Redesigning a helical minibinder against translation initiation factor IF-1

The target was translation initiation factor IF-1 from Verrucomicrobiota, a small protein that works on the ribosome as protein synthesis begins. The binder was a 78-residue helical minibinder.

Target sequence: MAREDAIKAEGSVVEALPNTVYRVELANGHQVMAHFKRRAMAREIRLVPGDKVILEMTPFDLSTGCIIWNQEKV

Starting design: STEEEIKRVKLFFDIAGLLVNQQGDEEQLLRFFKVIVERFAKASEEVKRVVKRAARELKKKVDNYPELKKAVEEYLSQ

The two are predicted to dock like this:
Amino acid sequence: MAREDAIKAEGSVVEALPNTVYRVELANGHQVMAHFKRRAMAREIRLVPGDKVILEMTPFDLSTGCIIWNQEKV
Amino acid sequence: STEEEIKRVKLFFDIAGLLVNQQGDEEQLLRFFKVIVERFAKASEEVKRVVKRAARELKKKVDNYPELKKAVEEYLSQ
């Protein structure tokens, strides 16, 4: 993903999928298949439905993206 | 097809509006808007009418983004 062309959107996890992929829903109802951008986060963090994330997407493929932030649970 | 292109236009502008509501970075939003315009520059007149309608709606939301608002207004004046 080109960093200068990247867009960052808030979303909520709808479903955890195989291979550390998550289905994430944006406020407009659009769903994005996403994985953590950093492998260390993917190994250490497991998200559940309702968890808040920020996605990084390219304008050339709005169906997939990378999770670059997640809300930590207290 | 024309129907698929119209759906794509609506998705792009829904995302743009969402990013505006999230108080996203103006530089990213401006680049995204320019990508949208370029992507549909050679589309059919029907698709272009949809783009202009969506751009008019986006214009209503971007008062806090002077460079983006200027770019949208310039596009609509064409």

The binder sat on a mixed surface of IF-1. A short helical stretch gave the acidic residues Glu4 and Asp5. Strands gave Ile7, Ala9, Glu10, Leu26, His30 and Met57, and loops gave Ala6, Ala27, Asn28, Pro59, Phe60 and Leu62. The binder met it with two helices. On helix 1, Leu11, Phe12 and Ile15 lay against target Leu62, with Leu11 also touching His30. Asp14 sat by Asn28, Leu18 covered Leu26, Ala27 and Asn28, and Leu19 rested on Ile7 and Ala9. Gln22 touched Ala9 and Glu10 and hydrogen-bonded to the backbone of Glu10. On helix 2, Arg31 hydrogen-bonded to the backbone of Glu4, Phe32 lay on Ile7 and Pro59, and Val35 met Pro59.

Every structure and every outcome below was computed by a structure prediction model; none was measured. Each design is compared with the template, the best design up to that point.

1. L11E and I15L, made together on helix 1, were likely to disfavor complex formation, according to the prediction. Leu11 had rested on target His30 and Leu62; Glu11 kept only a faint contact with Leu62. Leu15 did well by comparison, holding Leu62 and adding Ile7 and Met57, while binder Phe12 picked up Pro59. A plausible reason for the loss is the charge placed at position 11, beside the apolar Leu62. The starting design remained the template.

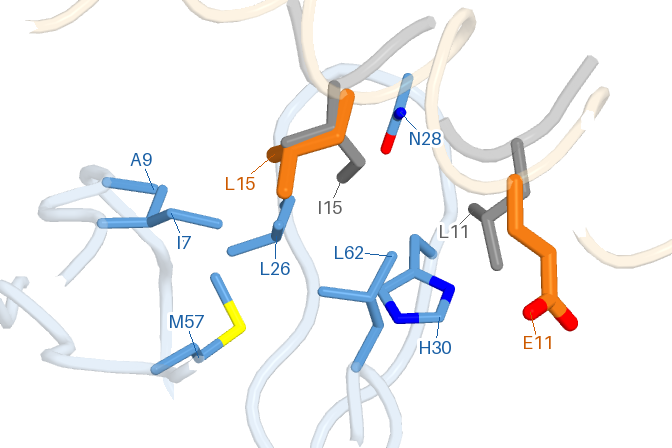
Close-up of L11E and I15L, old side chains gray, new ones orange and target residues blue, including His30, Met57 and Leu62. Only one of the repeated predictions is pictured each time, with dashes for its possible hydrogen bonds; the text follows the consensus of the predictions, so the two can differ.

2. By the model's reckoning, the variant with L11F on helix 1 and F32D on helix 2 was a far weaker binder than the template. Leu11 had touched His30 and Leu62, and Phe32 had covered Ile7 and Pro59. The model could not place either new side chain with confidence, so there are no new contacts to read. Asp32 would put a negative charge where an aromatic ring had met apolar residues, which may have contributed, but the pair was not separated. The template was unchanged.

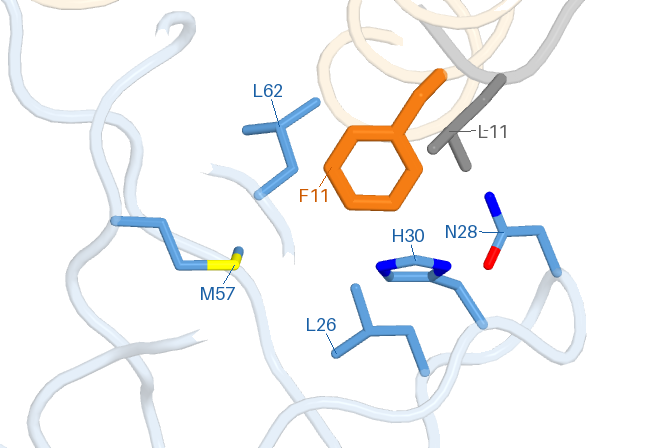
Close-up of L11F, with target Leu26, Asn28, His30, Met57 and Leu62.

3. L11E and I15F, set against the target, came out as unfavorable in the prediction. Glu11 again had only a marginal contact with Leu62. Phe15 reached much further than Ile15 had, touching Ile7, Ala9, Leu26, Met57 and Leu62, yet the design was still predicted to be worse. More contacts at position 15 did not rescue it, and the shared element with the first design was the charged Glu11, a reasonable suspect. The starting design stayed in place.

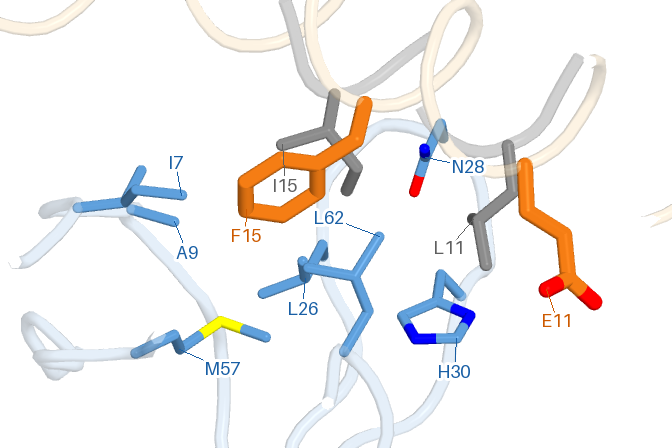
Close-up of L11E and I15F, with target Ile7, Leu26, His30, Met57 and Leu62.

4. Once D14T on helix 1 and Q28V on helix 2 were considered, binding was expected to decrease sharply relative to the template. Asp14 had sat against target Asn28, and Gln28 had made light contact with Ala6, Ile7 and Lys8. Neither Thr14 nor Val28 was placed with confidence, so the contacts do not explain the drop. Both swaps removed a polar or charged group, but which one mattered is unknown. The template was kept.

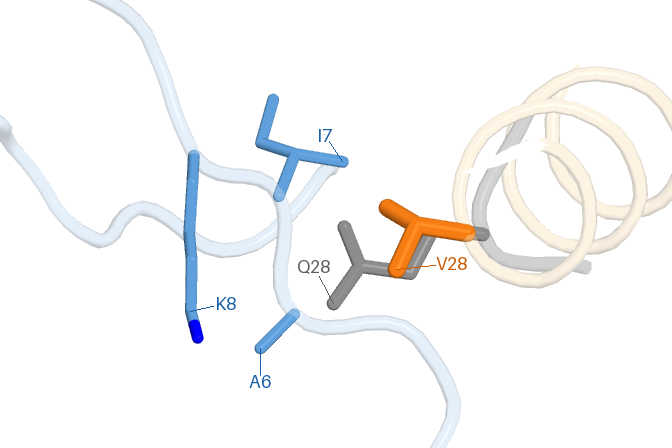
Close-up of Q28V, with target Ala6, Ile7 and Lys8.

5. Q28K and E38K, both on helix 2, against the template: predicted worse. Gln28 had lightly touched Ala6, Ile7 and Lys8, whereas Lys28 brought a positive charge close to the positive Lys8. Position 38 had no steady contact with the target before or after. Phe12 gained Pro59, without lifting the result. Repulsion between the two lysines may have cost something here. The starting design was still the template.

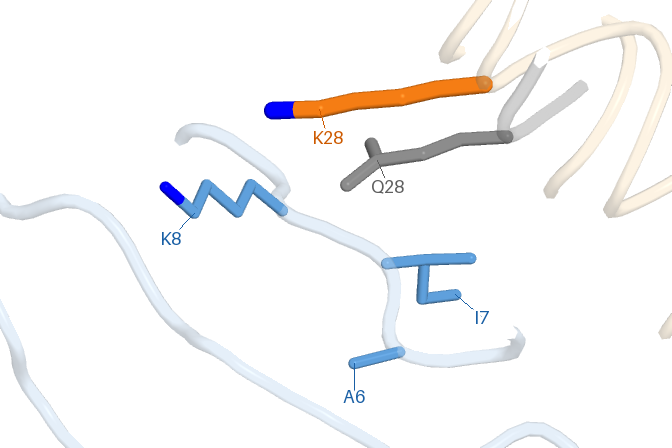
Close-up of Q28K, with target Ala6, Ile7 and Lys8.

6. L18F and L19Y, neighbors on helix 1, were likely to disfavor complex formation strongly, as the model saw it. Leu18 had covered Leu26, Ala27 and Asn28, and Leu19 had rested on Ile7 and Ala9. Neither aromatic replacement was confidently placed. Two larger side chains side by side may simply have been too bulky for this part of the surface, though the design cannot say which was the greater burden. The template did not change.

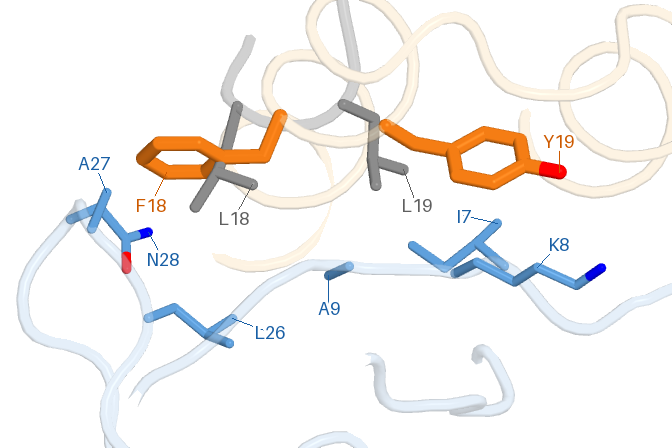
Close-up of L18F and L19Y, with target Ile7, Ala9, Leu26, Ala27 and Asn28.

7. By the model's reckoning, the variant with L11E on helix 1 and V72L on helix 4 was a weaker binder than the template. This time Glu11 kept the contacts Leu11 had made, with His30 and Leu62, and Ile15 gained His30. Position 72 had no steady contact with the target in either form. Since contact was preserved, the likelier problem was the character of the side chain, a charge where an apolar group had met Leu62. The starting design carried on as the template.

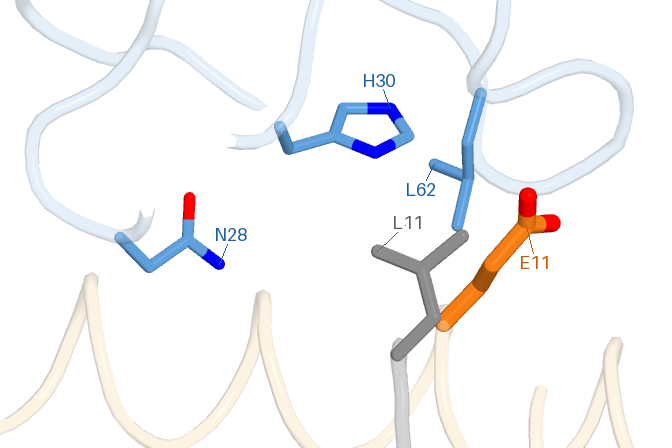
Close-up of L11E, with target Asn28, His30 and Leu62.

8. Q28K alone, set against the target, was predicted to be unfavorable. Gln28 had brushed Ala6, Ile7 and Lys8; Lys28 instead brushed Glu4 and Ala6. Elsewhere, Leu19 lost Ala9, and Gln22 lost both its contact with Glu10 and its hydrogen bond to that residue's backbone. With no second swap involved, the lower prediction belongs to Lys28 in this template, and the loosened contacts on helix 1 may be part of it. The template stayed the same.

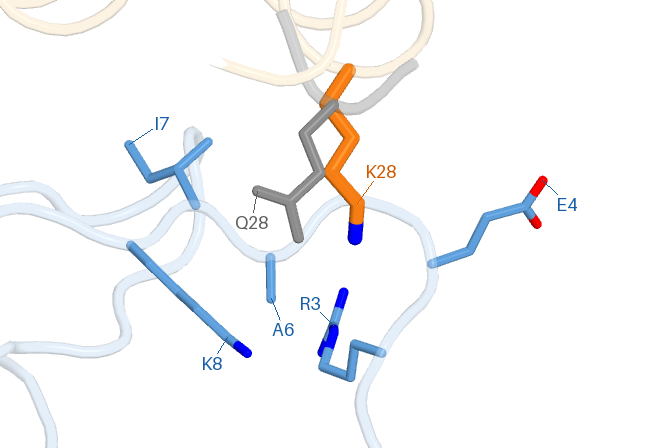
Close-up of Q28K, with target Arg3, Glu4, Ala6, Ile7 and Lys8.

9. Once F12Y and D14Y, both on helix 1, were considered, binding was expected to decrease greatly relative to the template. Phe12 had lain on Leu62 and Asp14 against Asn28. Neither tyrosine was confidently positioned, so no contact accounts for the fall. Tyr12 is a modest change, adding a hydroxyl to an aromatic ring, whereas Tyr14 replaces a small charged side chain with a large aromatic one; that larger change may have been the costlier. The starting design was retained.

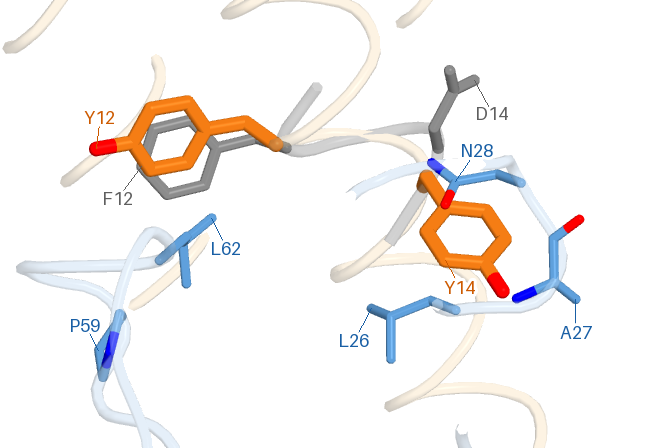
Close-up of F12Y and D14Y, with target Leu26, Ala27, Asn28, Pro59 and Leu62.

10. L19V, a single swap on helix 1, against the template: predicted better. Val19 kept both of Leu19's contacts, Ile7 and Ala9, and so remained an apolar side chain on an apolar patch. Around it, Phe12 gained Pro59 and Phe32 gained Leu62. The smaller valine may have let the two helices settle more closely on the target. L19V was carried forward, and the starting design with this swap became the template.

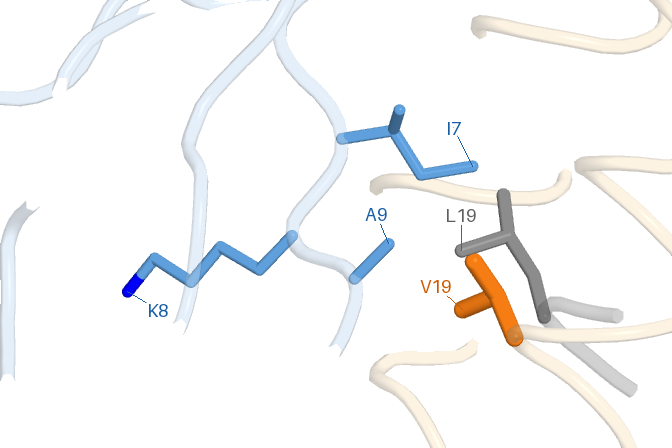
Close-up of L19V, with target Ile7, Lys8 and Ala9.

11. L18Q on helix 1 and R39F on helix 2 were likely to disfavor complex formation strongly, by the model's estimate. Leu18 had covered Leu26, Ala27 and Asn28; Gln18 touched only Ala27, though it hydrogen-bonded to the backbones of Glu10 and Ala27. Arg39 had hydrogen-bonded to the backbone of Pro59, and Phe39 lay on Phe60 instead. The new hydrogen bonds evidently did not compensate, perhaps because apolar cover over Leu26 was lost. The L19V design remained the template.

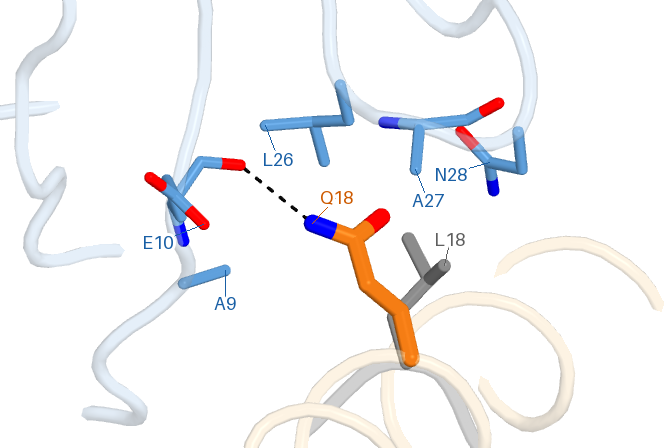
Close-up of L18Q, with target Ala9, Glu10, Leu26, Ala27 and Asn28.

12. By the model's reckoning, the variant with Q22R on helix 1 and R31D on helix 2 was a far weaker binder than the template. Gln22 had touched Glu10 and hydrogen-bonded to its backbone; Arg22 formed a salt bridge with Glu10 instead. Arg31 had held Glu4 by contact and by a hydrogen bond to its backbone, while Asp31 sat against the same residue. Leu18 also lost Leu26. Asp31 and Glu4 are both negative, so repulsion probably hurt, whatever Arg22 contributed. The template was unchanged.

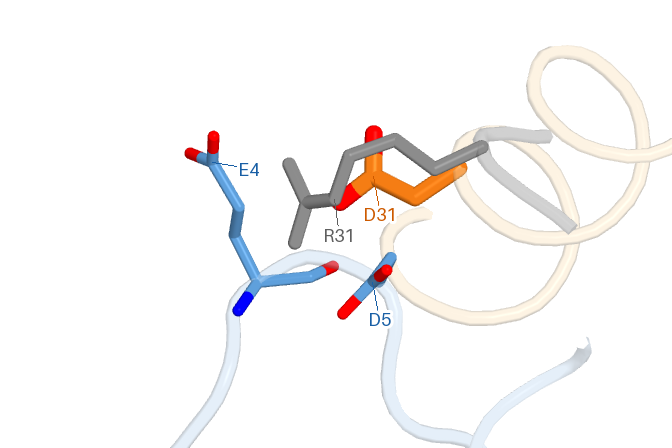
Close-up of R31D, with target Glu4 and Asp5.

13. L18E on helix 1 and R31Q on helix 2, set against the target, were predicted to be unfavorable. Leu18's contacts with Leu26, Ala27 and Asn28 shrank to a slight touch on Ala27 by Glu18. Arg31's hold on Glu4 was replaced by a slight touch on Asp5 from Gln31. Putting a charged side chain in place of leucine beside Leu26 is the more obvious liability, but the two swaps were not tested apart. The L19V design stayed on as the template.

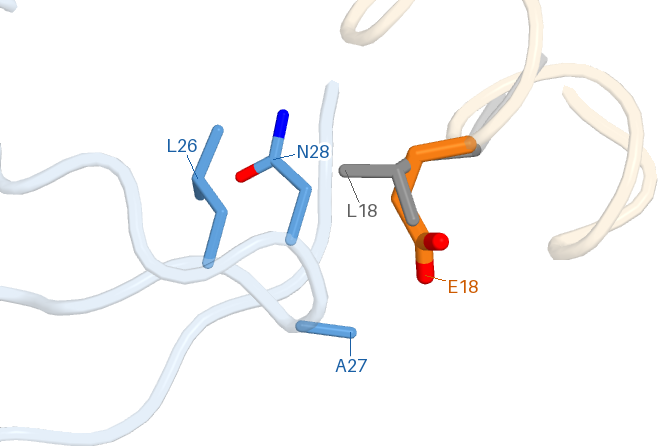
Close-up of L18E, with target Leu26, Ala27 and Asn28.

14. Once A16L on helix 1 and R31A on helix 2 were considered, binding was expected to increase relative to the template. Position 16 had no steady contact with the target before or after. Arg31 gave up its contact with Glu4 and its hydrogen bond to that backbone, and Ala31 rested on Asp5. Gln28 gained Ala6 and Ile7, and Phe32 gained Thr58, while Leu18 lost Leu26. The smaller Ala31 may have let its neighbors on helix 2 approach, but A16L could also have helped. Both swaps were carried forward, joining L19V in the template.

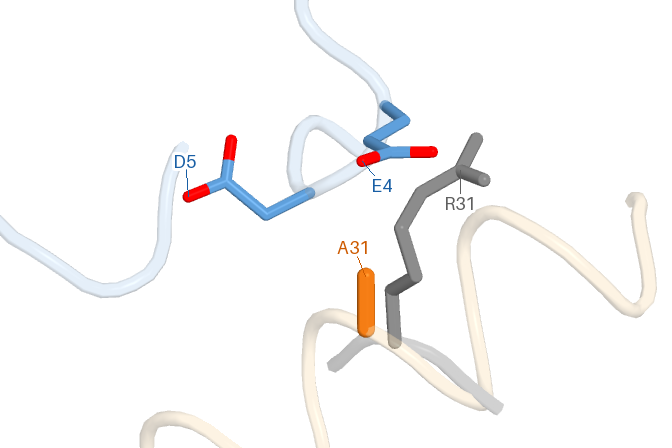
Close-up of R31A, with target Glu4 and Asp5.

15. F12Y on helix 1 and Q28K on helix 2, against the template: predicted equivalent. Tyr12 kept Phe12's contacts with Pro59 and Leu62 and added a hydrogen bond to the backbone of Pro59. Gln28 had touched Ala6 and Ile7 and hydrogen-bonded to the backbone of Ala6; Lys28 moved to Glu4 and hydrogen-bonded to the backbone of Arg3. Arg39 lost its hydrogen bond to Pro59. The opposite charges of Lys28 and Glu4 may have softened the cost of losing Gln28. With no predicted gain, the template was kept.

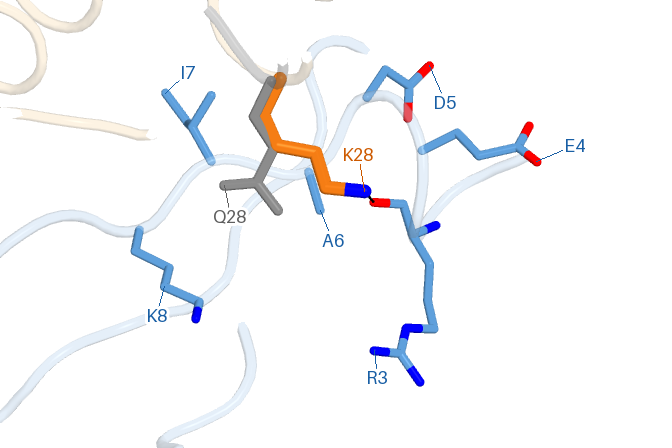
Close-up of Q28K, with target Arg3, Glu4, Ala6, Ile7 and Lys8.

16. Q22K on helix 1 and Q28I on helix 2 were likely to disfavor complex formation strongly, the model suggested. Gln22's hydrogen bond to the backbone of Glu10 gave way to a salt bridge between Lys22 and Glu10. Ile28 kept Ile7 but lost Ala6 and the hydrogen bond to its backbone. Gln23 gained a hydrogen bond to the backbone of Lys8, but Ala31 lost Asp5, Phe32 lost Thr58 and Arg39 lost its hydrogen bond to Pro59. Loss of glutamine's polar contacts may have mattered at either position. The template stood.

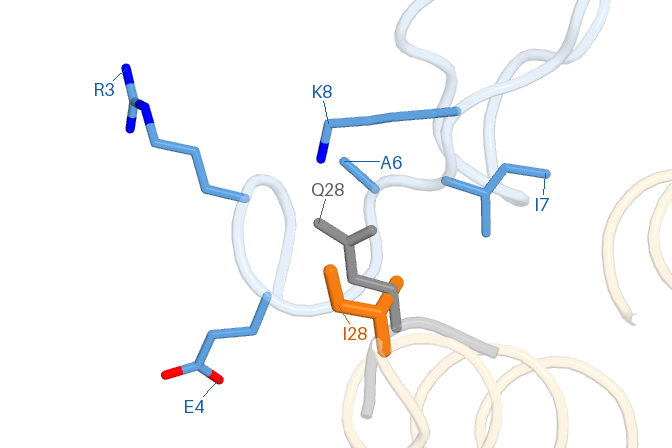
Close-up of Q28I, with target Arg3, Glu4, Ala6, Ile7 and Lys8.

17. By the model's reckoning, the variant with R8L and F12Y, both on helix 1, was a stronger binder than the template. Arg8 had made no steady contact with the target, and Leu8 grazed Leu62. Tyr12 held Pro59 and Leu62 as Phe12 had, and hydrogen-bonded to the backbone of Pro59, although Arg39 again lost its own hydrogen bond there. Tyrosine offers both an aromatic face and a polar group, which suits that pair of contacts, but R8L may share in the gain. Both swaps were carried forward.

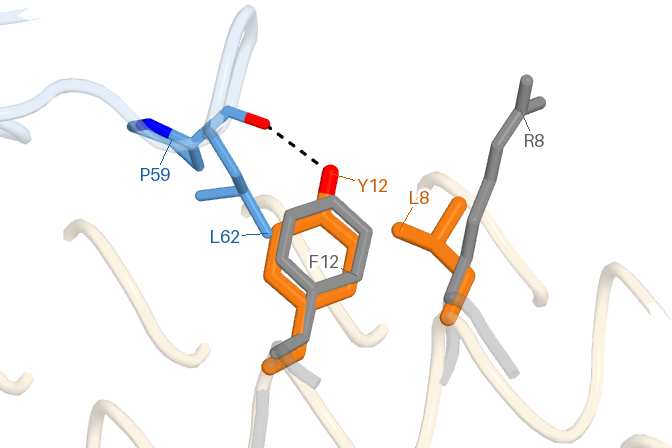
Close-up of R8L and F12Y, with target Pro59 and Leu62.

That last design was the overall best, predicted to be far better than the start. It carried R8L, F12Y, A16L, L19V and R31A.

Final design: STEEEIKLVKLYFDILGLVVNQQGDEEQLLAFFKVIVERFAKASEEVKRVVKRAARELKKKVDNYPELKKAVEEYLSQ

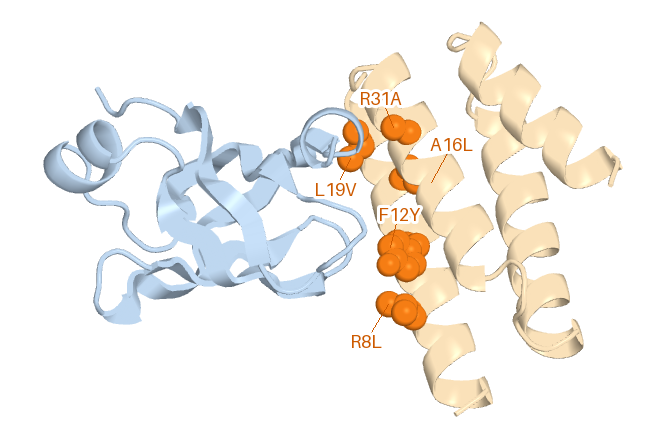
The whole final complex, target pale blue and binder pale orange, with the side chains that differ from the start as orange spheres.

What this target wants from a binder, as far as the predictions go, is an apolar strip on helix 1 framed by a few well-chosen polar contacts. Position 11 favored leucine against His30 and Leu62: glutamate accompanied a worse prediction in all three designs that had it, even when contact was kept. Position 15 sat well as isoleucine, and its larger or reshaped replacements were only tried alongside Glu11, so they remain unjudged. Position 18 favored leucine over Ala27 and Asn28; phenylalanine, glutamine and glutamate all appeared in weaker designs, each with a second swap. Position 19 has the clearest lesson, because L19V was tested alone: a compact apolar side chain suited Ile7 and Ala9.

Position 12 wanted an aromatic ring against Pro59 and Leu62, and tyrosine could add a hydrogen bond, though its benefit was never isolated. At position 22, the predictions favored neutral glutamine bonded to the backbone of Glu10. Arginine and lysine both made salt bridges there, yet both came in far weaker designs, so an added salt bridge is no guarantee. Glutamine also served best at position 28, where lysine alone was unfavorable in the starting design.

At position 31, near Glu4 and Asp5, small alanine came with a gain and aspartate with a large loss, so negative charge is best avoided there. Phe32 and Val35 supplied apolar cover around Pro59; aspartate at 32 came with a large loss, and position 35 was never varied. Broadly, the predictions favor keeping charge out of the apolar strip, being wary of bulk at 18 and 19, and judging a swap by the character of its contacts as well as their number.